The starting design was a nanobody (VHH) modelled against the HGH1 protein homolog from Sordariomycetes, of which the sequence used may represent a single domain.

Target sequence: MPTELEELVGFIADPKPEIRALATEHLIPYSTSQPDIFKVESYKPVKNLKLLIRDNPKIAEHVITILINLAADRDVLEILATDDKFLDEILRQIIVSKRIHYSVPMS

Starting nanobody sequence: DVQLQESGGGSVQAGGSLTLSCTASGLDYVLYRLGWYRQAPGKERELIATISARGNTDYKDSVQGRFIITRDNTGDNTKSTVTLQMNRLKPEDTAVYYCNTRNIVTGAETWGQGTRVTVSS

Structure prediction before any mutation:
Amino acid sequence: MPTELEELVGFIADPKPEIRALATEHLIPYSTSQPDIFKVESYKPVKNLKLLIRDNPKIAEHVITILINLAADRDVLEILATDDKFLDEILRQIIVSKRIHYSVPMS
Amino acid sequence: DVQLQESGGGSVQAGGSLTLSCTASGLDYVLYRLGWYRQAPGKERELIATISARGNTDYKDSVQGRFIITRDNTGDNTKSTVTLQMNRLKPEDTAVYYCNTRNIVTGAETWGQGTRVTVSS
């Protein structure tokens, strides 16, 4: 049976962006304190979070924060670190979320 | 601020049915577990049924199978309606029934004003 926090994790995939924003915002502390709630259903929450880095900027910022925190977990780190397309997309989203600083190109 | 509007209640003979309704507003429904408590005269308030944002229910043993809690989160994201269908009512179900919300992150609770239910033998 899912816990209340595991139910909240399920809302990260909700079709309504305002629901995804609420869920991802409130899940940030638990990405440090209770990473196991993100490993349910064969890491389905982690897989969903990877897709959400392309979401609205507010949601993407929450999602990137969650994924950074989860990367302290070795199992999640392996999933994230072996996905080159995901890593490229993270860099792209960092640039977008900063609203085009006079940033130095990355080579 | 969460606001609660309760309705339903009244008097019924044993064996009868009643439906209680509670509309919670001013909340982000995914963060809240909703429920019903009751308080008989001279007794402490007791939890009788709760329902999560995703529809998972929990019942006090003495009402299991007789009471049905349901929740409707349709409409806008700031409202949720919880309903308690009470069947096969017994005199010991006589109490004031309270709607409750609980924020699953902070633990903060909000209570309705109470709805009187009287079951005559």

Residues are numbered sequentially along each chain, not by an antibody scheme. All structures were computed, as was every judgement that binding rose, fell or held; nothing was measured.

The nanobody sat across helices near the target's N-terminus. In CDR1, D28, Y29, V30 and L31 together covered a largely nonpolar patch of target L8, F11, I19, L22 and H26. In CDR2, S52 and N56 hydrogen-bonded to target E7, while A53 and R54 lay against target F11. R33 of CDR1 and R102 of CDR3 formed salt bridges with target E4, and CDR3 residues I104 and V105 touched target E4 and H26, respectively. Framework N77 reached target K16, E18 and I19. Each mutant was built on, and compared with, the best design so far, termed the template.

The first mutant was A53I/V105L, at positions that had touched target F11 and H26, respectively. The computed verdict was a large improvement in binding. I53 contacted target E7, L8 and F11 and made a backbone hydrogen bond to E7, while L105 reached target Y30 as well as H26. Binder V30 gained target L8, and binder R54 a backbone hydrogen bond to target E7, although the R33 salt bridge was lost. The larger aliphatic side chains probably filled the surface more completely, but their shares could not be separated. This mutant became the template.

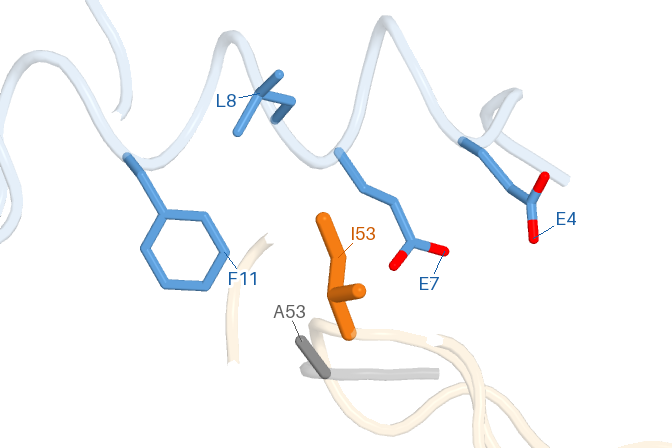
A53I beside target E4, E7, L8 and F11, with the old side chain in gray, the new in orange and target residues in blue. These views use one predicted model apiece and draw its polar contacts as dashes; some don't hold up in repeat predictions, and the text doesn't count them.

Y29F/R33E altered a tyrosine that grazed target F11 and I19 and an arginine in marginal contact with target E4. The mutant showed greatly reduced predicted binding, and could not be placed reliably on the target. A glutamate near target E4 may have been repelled, though loss of the tyrosine hydroxyl could also have mattered.

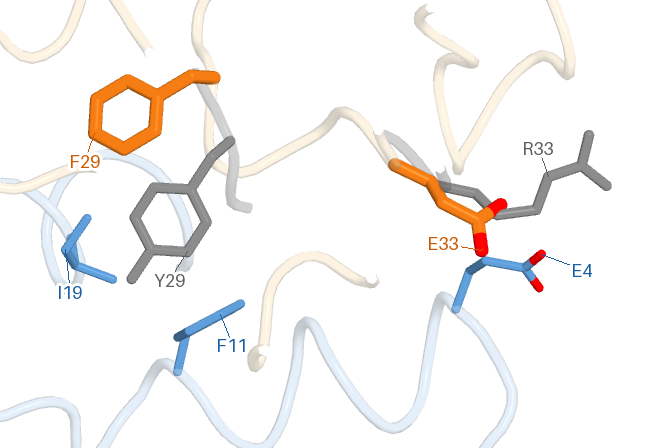
Y29F and R33E with target E4, F11 and I19.

In D28Y/I104M, the original aspartate had rested against target L22 and the isoleucine against target E4. After these replacements, predicted affinity fell far below that of the template, and no dependable complex emerged. Methionine is more flexible than the branched isoleucine and may have fitted less snugly, but its effect was not isolated.

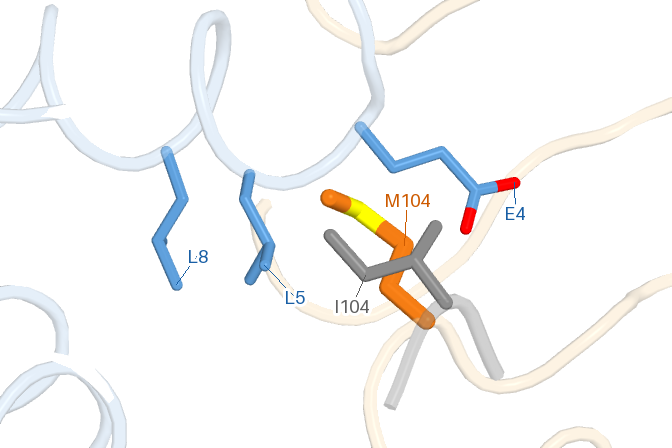
I104M with target E4, L5 and L8.

I53Q/R54Y changed neighbouring CDR2 residues, both in contact with target E7 and F11; I53 also touched target L8, and R54 target G10. Versus the template, the mutant was predicted to bind far worse. Its position was uncertain, but a polar amide would plausibly be a poor partner for the leucine and phenylalanine around binder position 53.

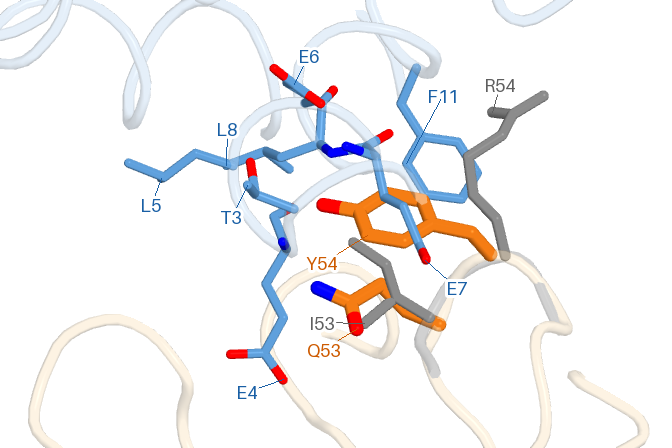
I53Q and R54Y superposed on the template's pose, with target residues T3 through L8 and F11.

Y29H/G55S replaced the tyrosine skirting target F11 and I19, and a CDR2 glycine with no persistent target contact. On this prediction, the pair would make binding much weaker. No reliable arrangement was found, and the light original contacts did not explain the loss. Either replacement might have disturbed its loop, glycine being able to adopt backbone angles that serine disfavours.

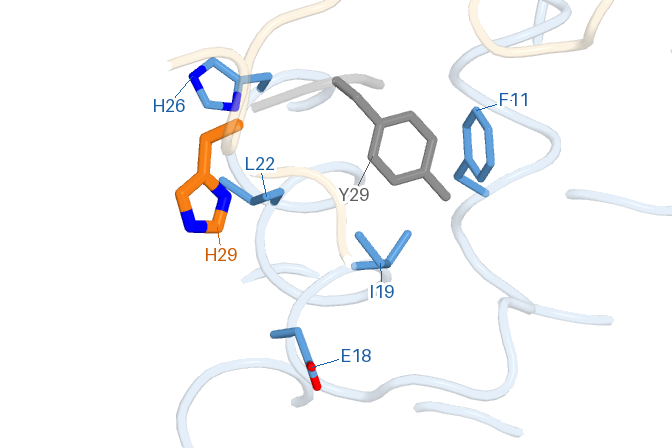
Y29H superposed on the template's pose, with target F11, E18, I19, L22 and H26.

D28Y/I53H exchanged the aspartate beside target L22 and the isoleucine lying against target E7, L8 and F11. The verdict was a severe decline in predicted binding, with the complex left unresolved. Like glutamine, histidine brought polar atoms to a position facing nonpolar side chains, which may have been the common difficulty.

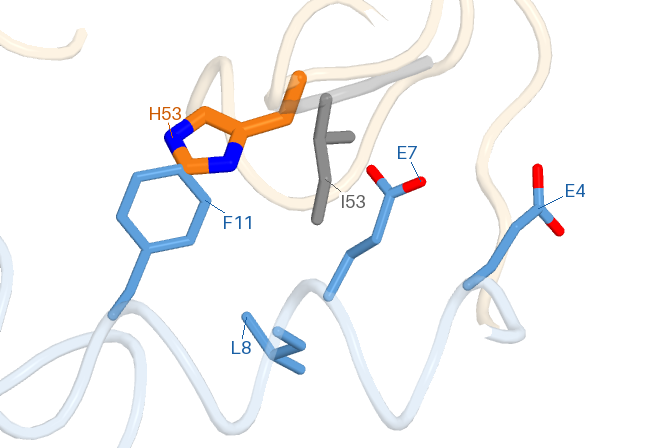
I53H superposed on the template's pose, with target E4, E7, L8 and F11.

I53P/N56R replaced the same isoleucine, along with an asparagine that touched target M1 and hydrogen-bonded to target E7. This mutant showed far lower predicted binding. R56 formed a salt bridge with target E7, and binder R33 recovered its bridge to target E4, but P53 retained only target F11. The added charge pairs apparently could not offset the lost packing and backbone hydrogen bond at position 53.

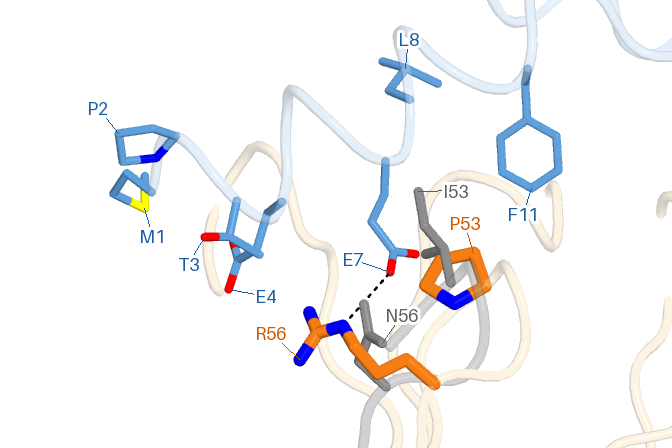
I53P and N56R with target M1 through E4, E7, L8 and F11.

In S52N/R102N, the serine had hydrogen-bonded to target E7, whereas the arginine no longer held any lasting contact. After the exchange, a large loss of affinity was computed. N52 and N102 hydrogen-bonded to target E7 and E4, respectively, but the nanobody shifted. Binder L31 gained target F11 and I19, while V30 lost target L8 and F11 and D28 left target L22. The new polar contacts seemed a poor trade for the original seating of CDR1.

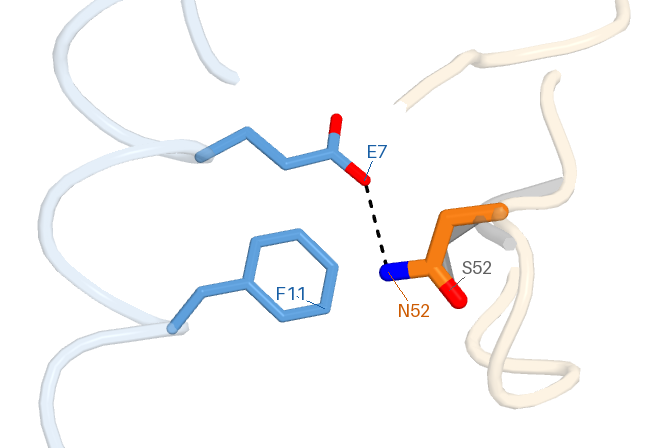
S52N with target E7 and F11, the template superposed on the mutant's pose.

R54K/L105Y altered the arginine contacting target E7, G10 and F11 and the leucine spanning target H26 and Y30. Against the template, it was expected to bind far worse, and its placement was unreliable. Since lysine preserved the charge, the bulk of tyrosine was a possible cause, though neither replacement was tested alone.

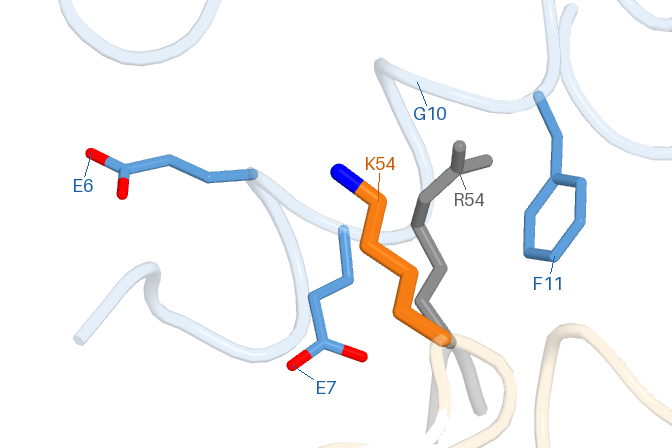
R54K superposed on the template's pose, with target E6, E7, G10 and F11.

I53V/I104G shortened two isoleucines, one against target E7, L8 and F11, the other against target E4. By this prediction, binding would be much weaker. No convincing complex was obtained. Both replacements removed nonpolar surface, and glycine may also have loosened CDR3.

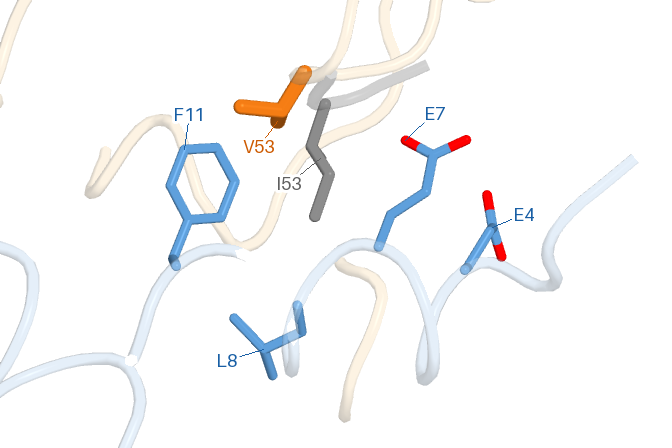
I53V superposed on the template's pose, with target E4, E7, L8 and F11.

Y29N/R54S put small polar residues in place of the tyrosine brushing target F11 and I19 and the arginine beside target E7, G10 and F11. The computed verdict was far poorer binding, without a settled orientation. Every mutant lacking Y29 had now fared badly, suggesting a role beyond its light contacts, although each carried a second replacement.

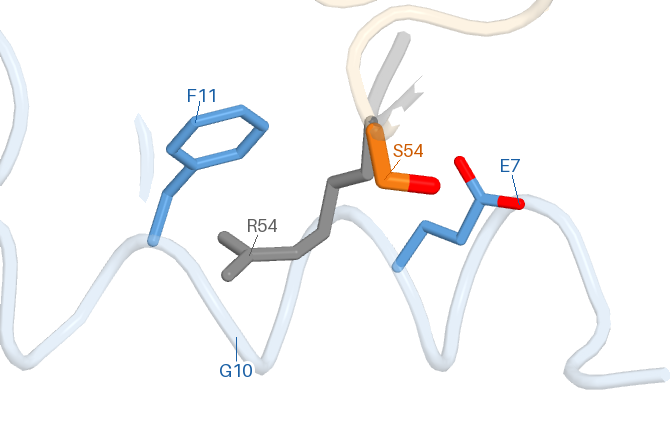
R54S superposed on the template's pose, with target E7, G10 and F11.

D28T/L105I changed the residues lying against target L22 and against target H26 and Y30, respectively. The mutant showed reduced predicted binding. T28 kept target L22, but I105 touched only target H26. Binder Y29 and I104 gained contact with target F11 and L8, respectively, while V30 lost target L8 and R54 lost target G10. Leucine, which branches farther from the backbone than isoleucine, may have been better shaped to reach target Y30.

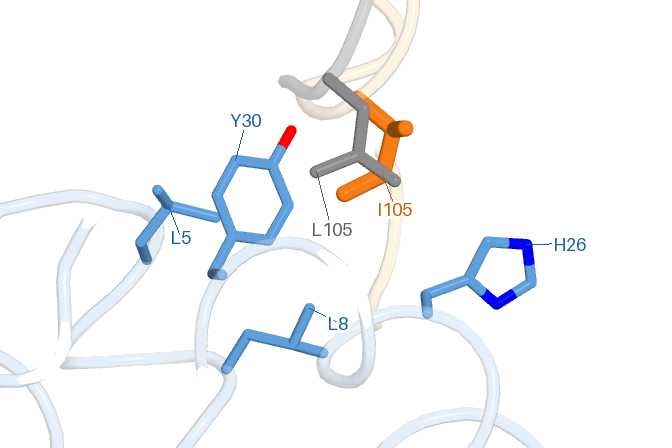
L105I with target L5, L8, H26 and Y30.

I104M/L105V replaced adjacent CDR3 residues that had contacted target E4 and the target H26 and Y30 pair. After these replacements, modelled affinity dropped steeply and the binding geometry was uncertain. Valine had not reached target Y30 in the starting design, and methionine had already appeared in a poor mutant, so either could have contributed.

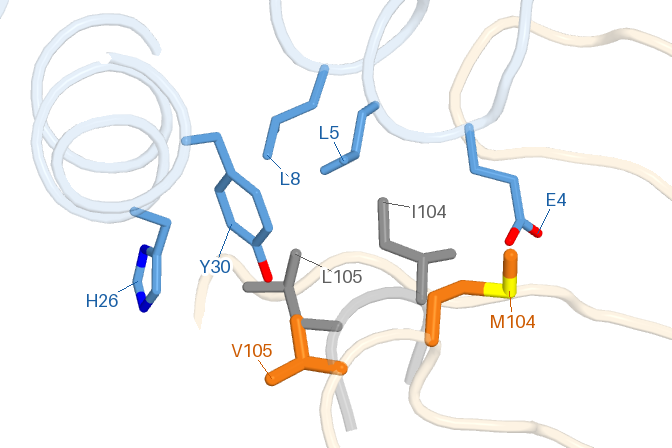
I104M and L105V superposed on the template's pose, with target E4, L5, L8, H26 and Y30.

V30I/N103H altered a CDR1 valine nestled among target L8, F11 and I19, and a CDR3 asparagine without stable target contact. Versus the template, it was predicted to bind better. I30 kept all three contacts and added target L22 and A23, while binder I104 and L105 both gained target L8. The extra carbon probably filled spare room in the hydrophobic patch, though H103, which made no lasting contact, might have helped indirectly through CDR3. This mutant became the new template, carrying A53I/V105L with it.

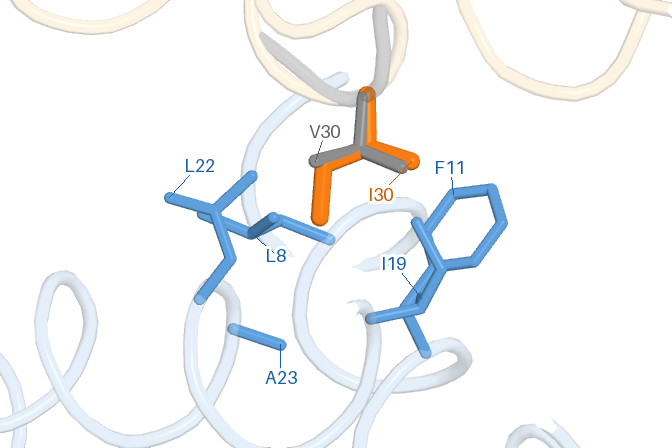
V30I with target L8, F11, I19, L22 and A23.

D28Y/L31R replaced the aspartate beside target L22 and a leucine seated against target L8 and H26. On this prediction, the pair would weaken binding greatly. Y28 kept target L22, binder N77 gained a hydrogen bond to target K16, and R31 hydrogen-bonded to target H26. However, both position 31 and binder L105 lost target L8, suggesting that a charged side chain had disrupted the nonpolar cluster.

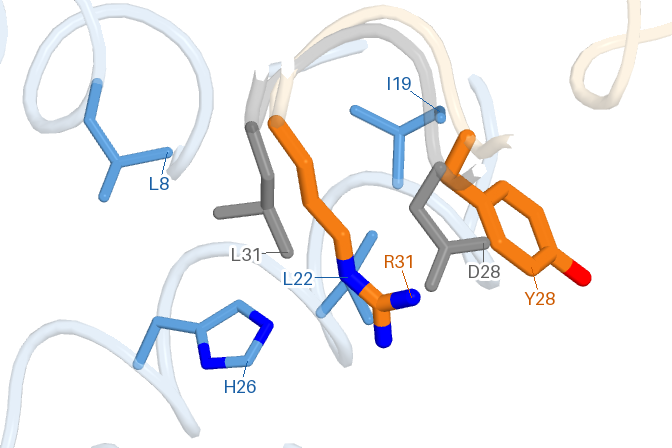
L31R and D28Y with target L8, I19, L22 and H26.

D28Y/A108V paired the same replacement beside target L22 with one at a CDR3 alanine that had no regular target contact. The verdict was essentially steady predicted binding, and the template was retained. Y28 still touched target L22, binder N77 again bonded to target K16, and V108 made no lasting contact. This apparent tolerance of Y28 pointed to L31R as the cause of the preceding loss.

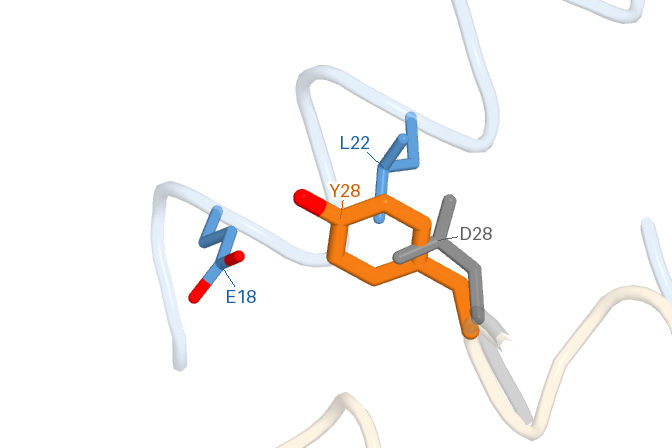
D28Y with target E18 and L22.

D28Y/N56R combined that tyrosine with replacement of the asparagine contacting target M1 and E7. The mutant showed about the same predicted binding as the template and was not adopted. The contacts of Y28 and N77 recurred, while R56 touched target M1 and P2, hydrogen-bonded to the P2 backbone and formed a salt bridge with target E7. These additions may have been too exposed to solvent to help. Their tolerance implicated proline in the earlier I53P/N56R result, albeit on a different template.

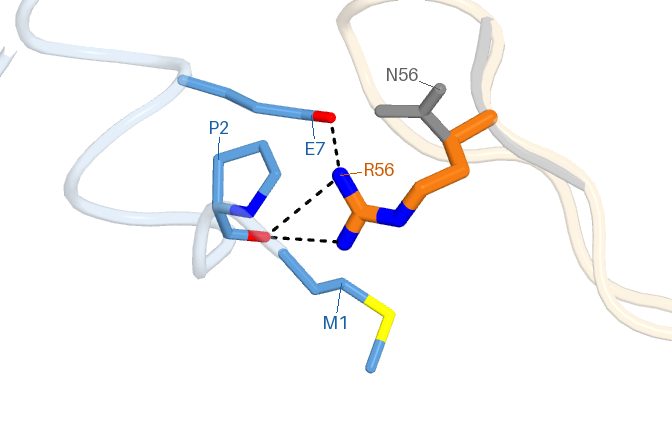
N56R with target M1, P2 and E7.

D28Y/R54A changed the residue beside target L22 and truncated the arginine that, in this template, contacted target E7 and F11. After these replacements, predicted affinity remained roughly level, and the template was kept. Y28 and N77 behaved as before. A54 lost target F11 but preserved its contact and backbone hydrogen bond with target E7. The arginine side chain thus seemed dispensable here, so the earlier losses involving position 54 may have reflected the accompanying replacements or the earlier template.

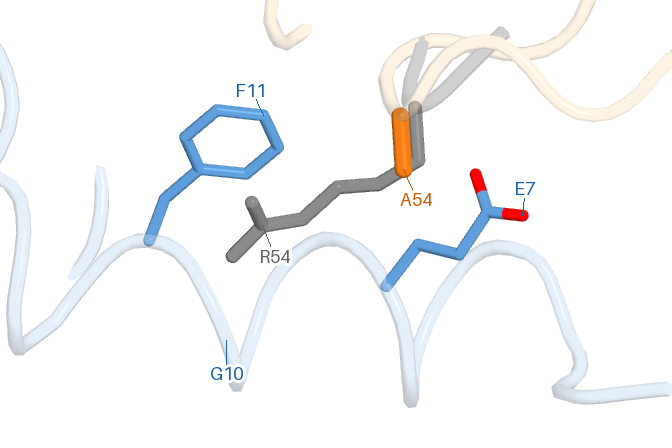
R54A with target E7, G10 and F11.

The best design overall was V30I/A53I/N103H/V105L. It was predicted to bind far better than the starting nanobody, and its interface was modelled with confidence.

Final nanobody sequence: DVQLQESGGGSVQAGGSLTLSCTASGLDYILYRLGWYRQAPGKERELIATISIRGNTDYKDSVQGRFIITRDNTGDNTKSTVTLQMNRLKPEDTAVYYCNTRHILTGAETWGQGTRVTVSS

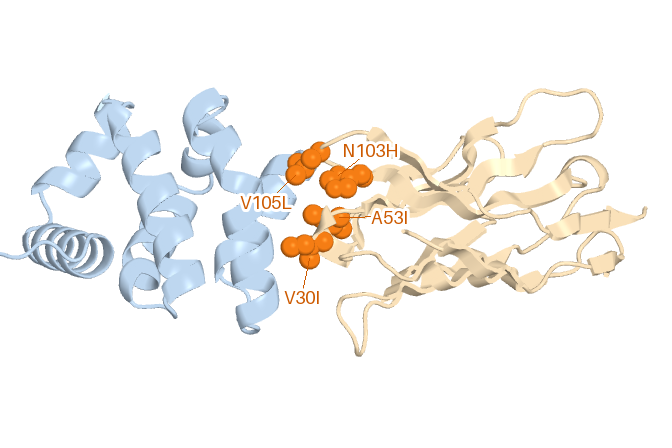
The whole final complex, with the target in pale blue, the nanobody in pale orange and side chains differing from the start as orange spheres.

Taken together, the predictions favored closely fitted aliphatic side chains around target L8 and F11. In the binder, these were isoleucine at 30, extending to target I19, L22 and A23; isoleucine at 53, against target E7, L8 and F11; leucine at 105, spanning target L8, H26 and Y30; and the original L31 and I104. Target E7 supplied the polar anchor, through hydrogen bonds with binder S52, N56 and the backbone at 54. Y29 appeared worth keeping, whereas positions 28, 54, 56 and 108 tolerated particular replacements without gain.

Because all replacements came in pairs, these assignments remain inferences. With that limit, the predictions argued against polar, shorter or proline residues at 53, arginine at 31, glutamate at 33, asparagine at 52, and the alternatives tried at 104 and 105. Additional salt bridges and hydrogen bonds did not make up for disturbed hydrophobic packing.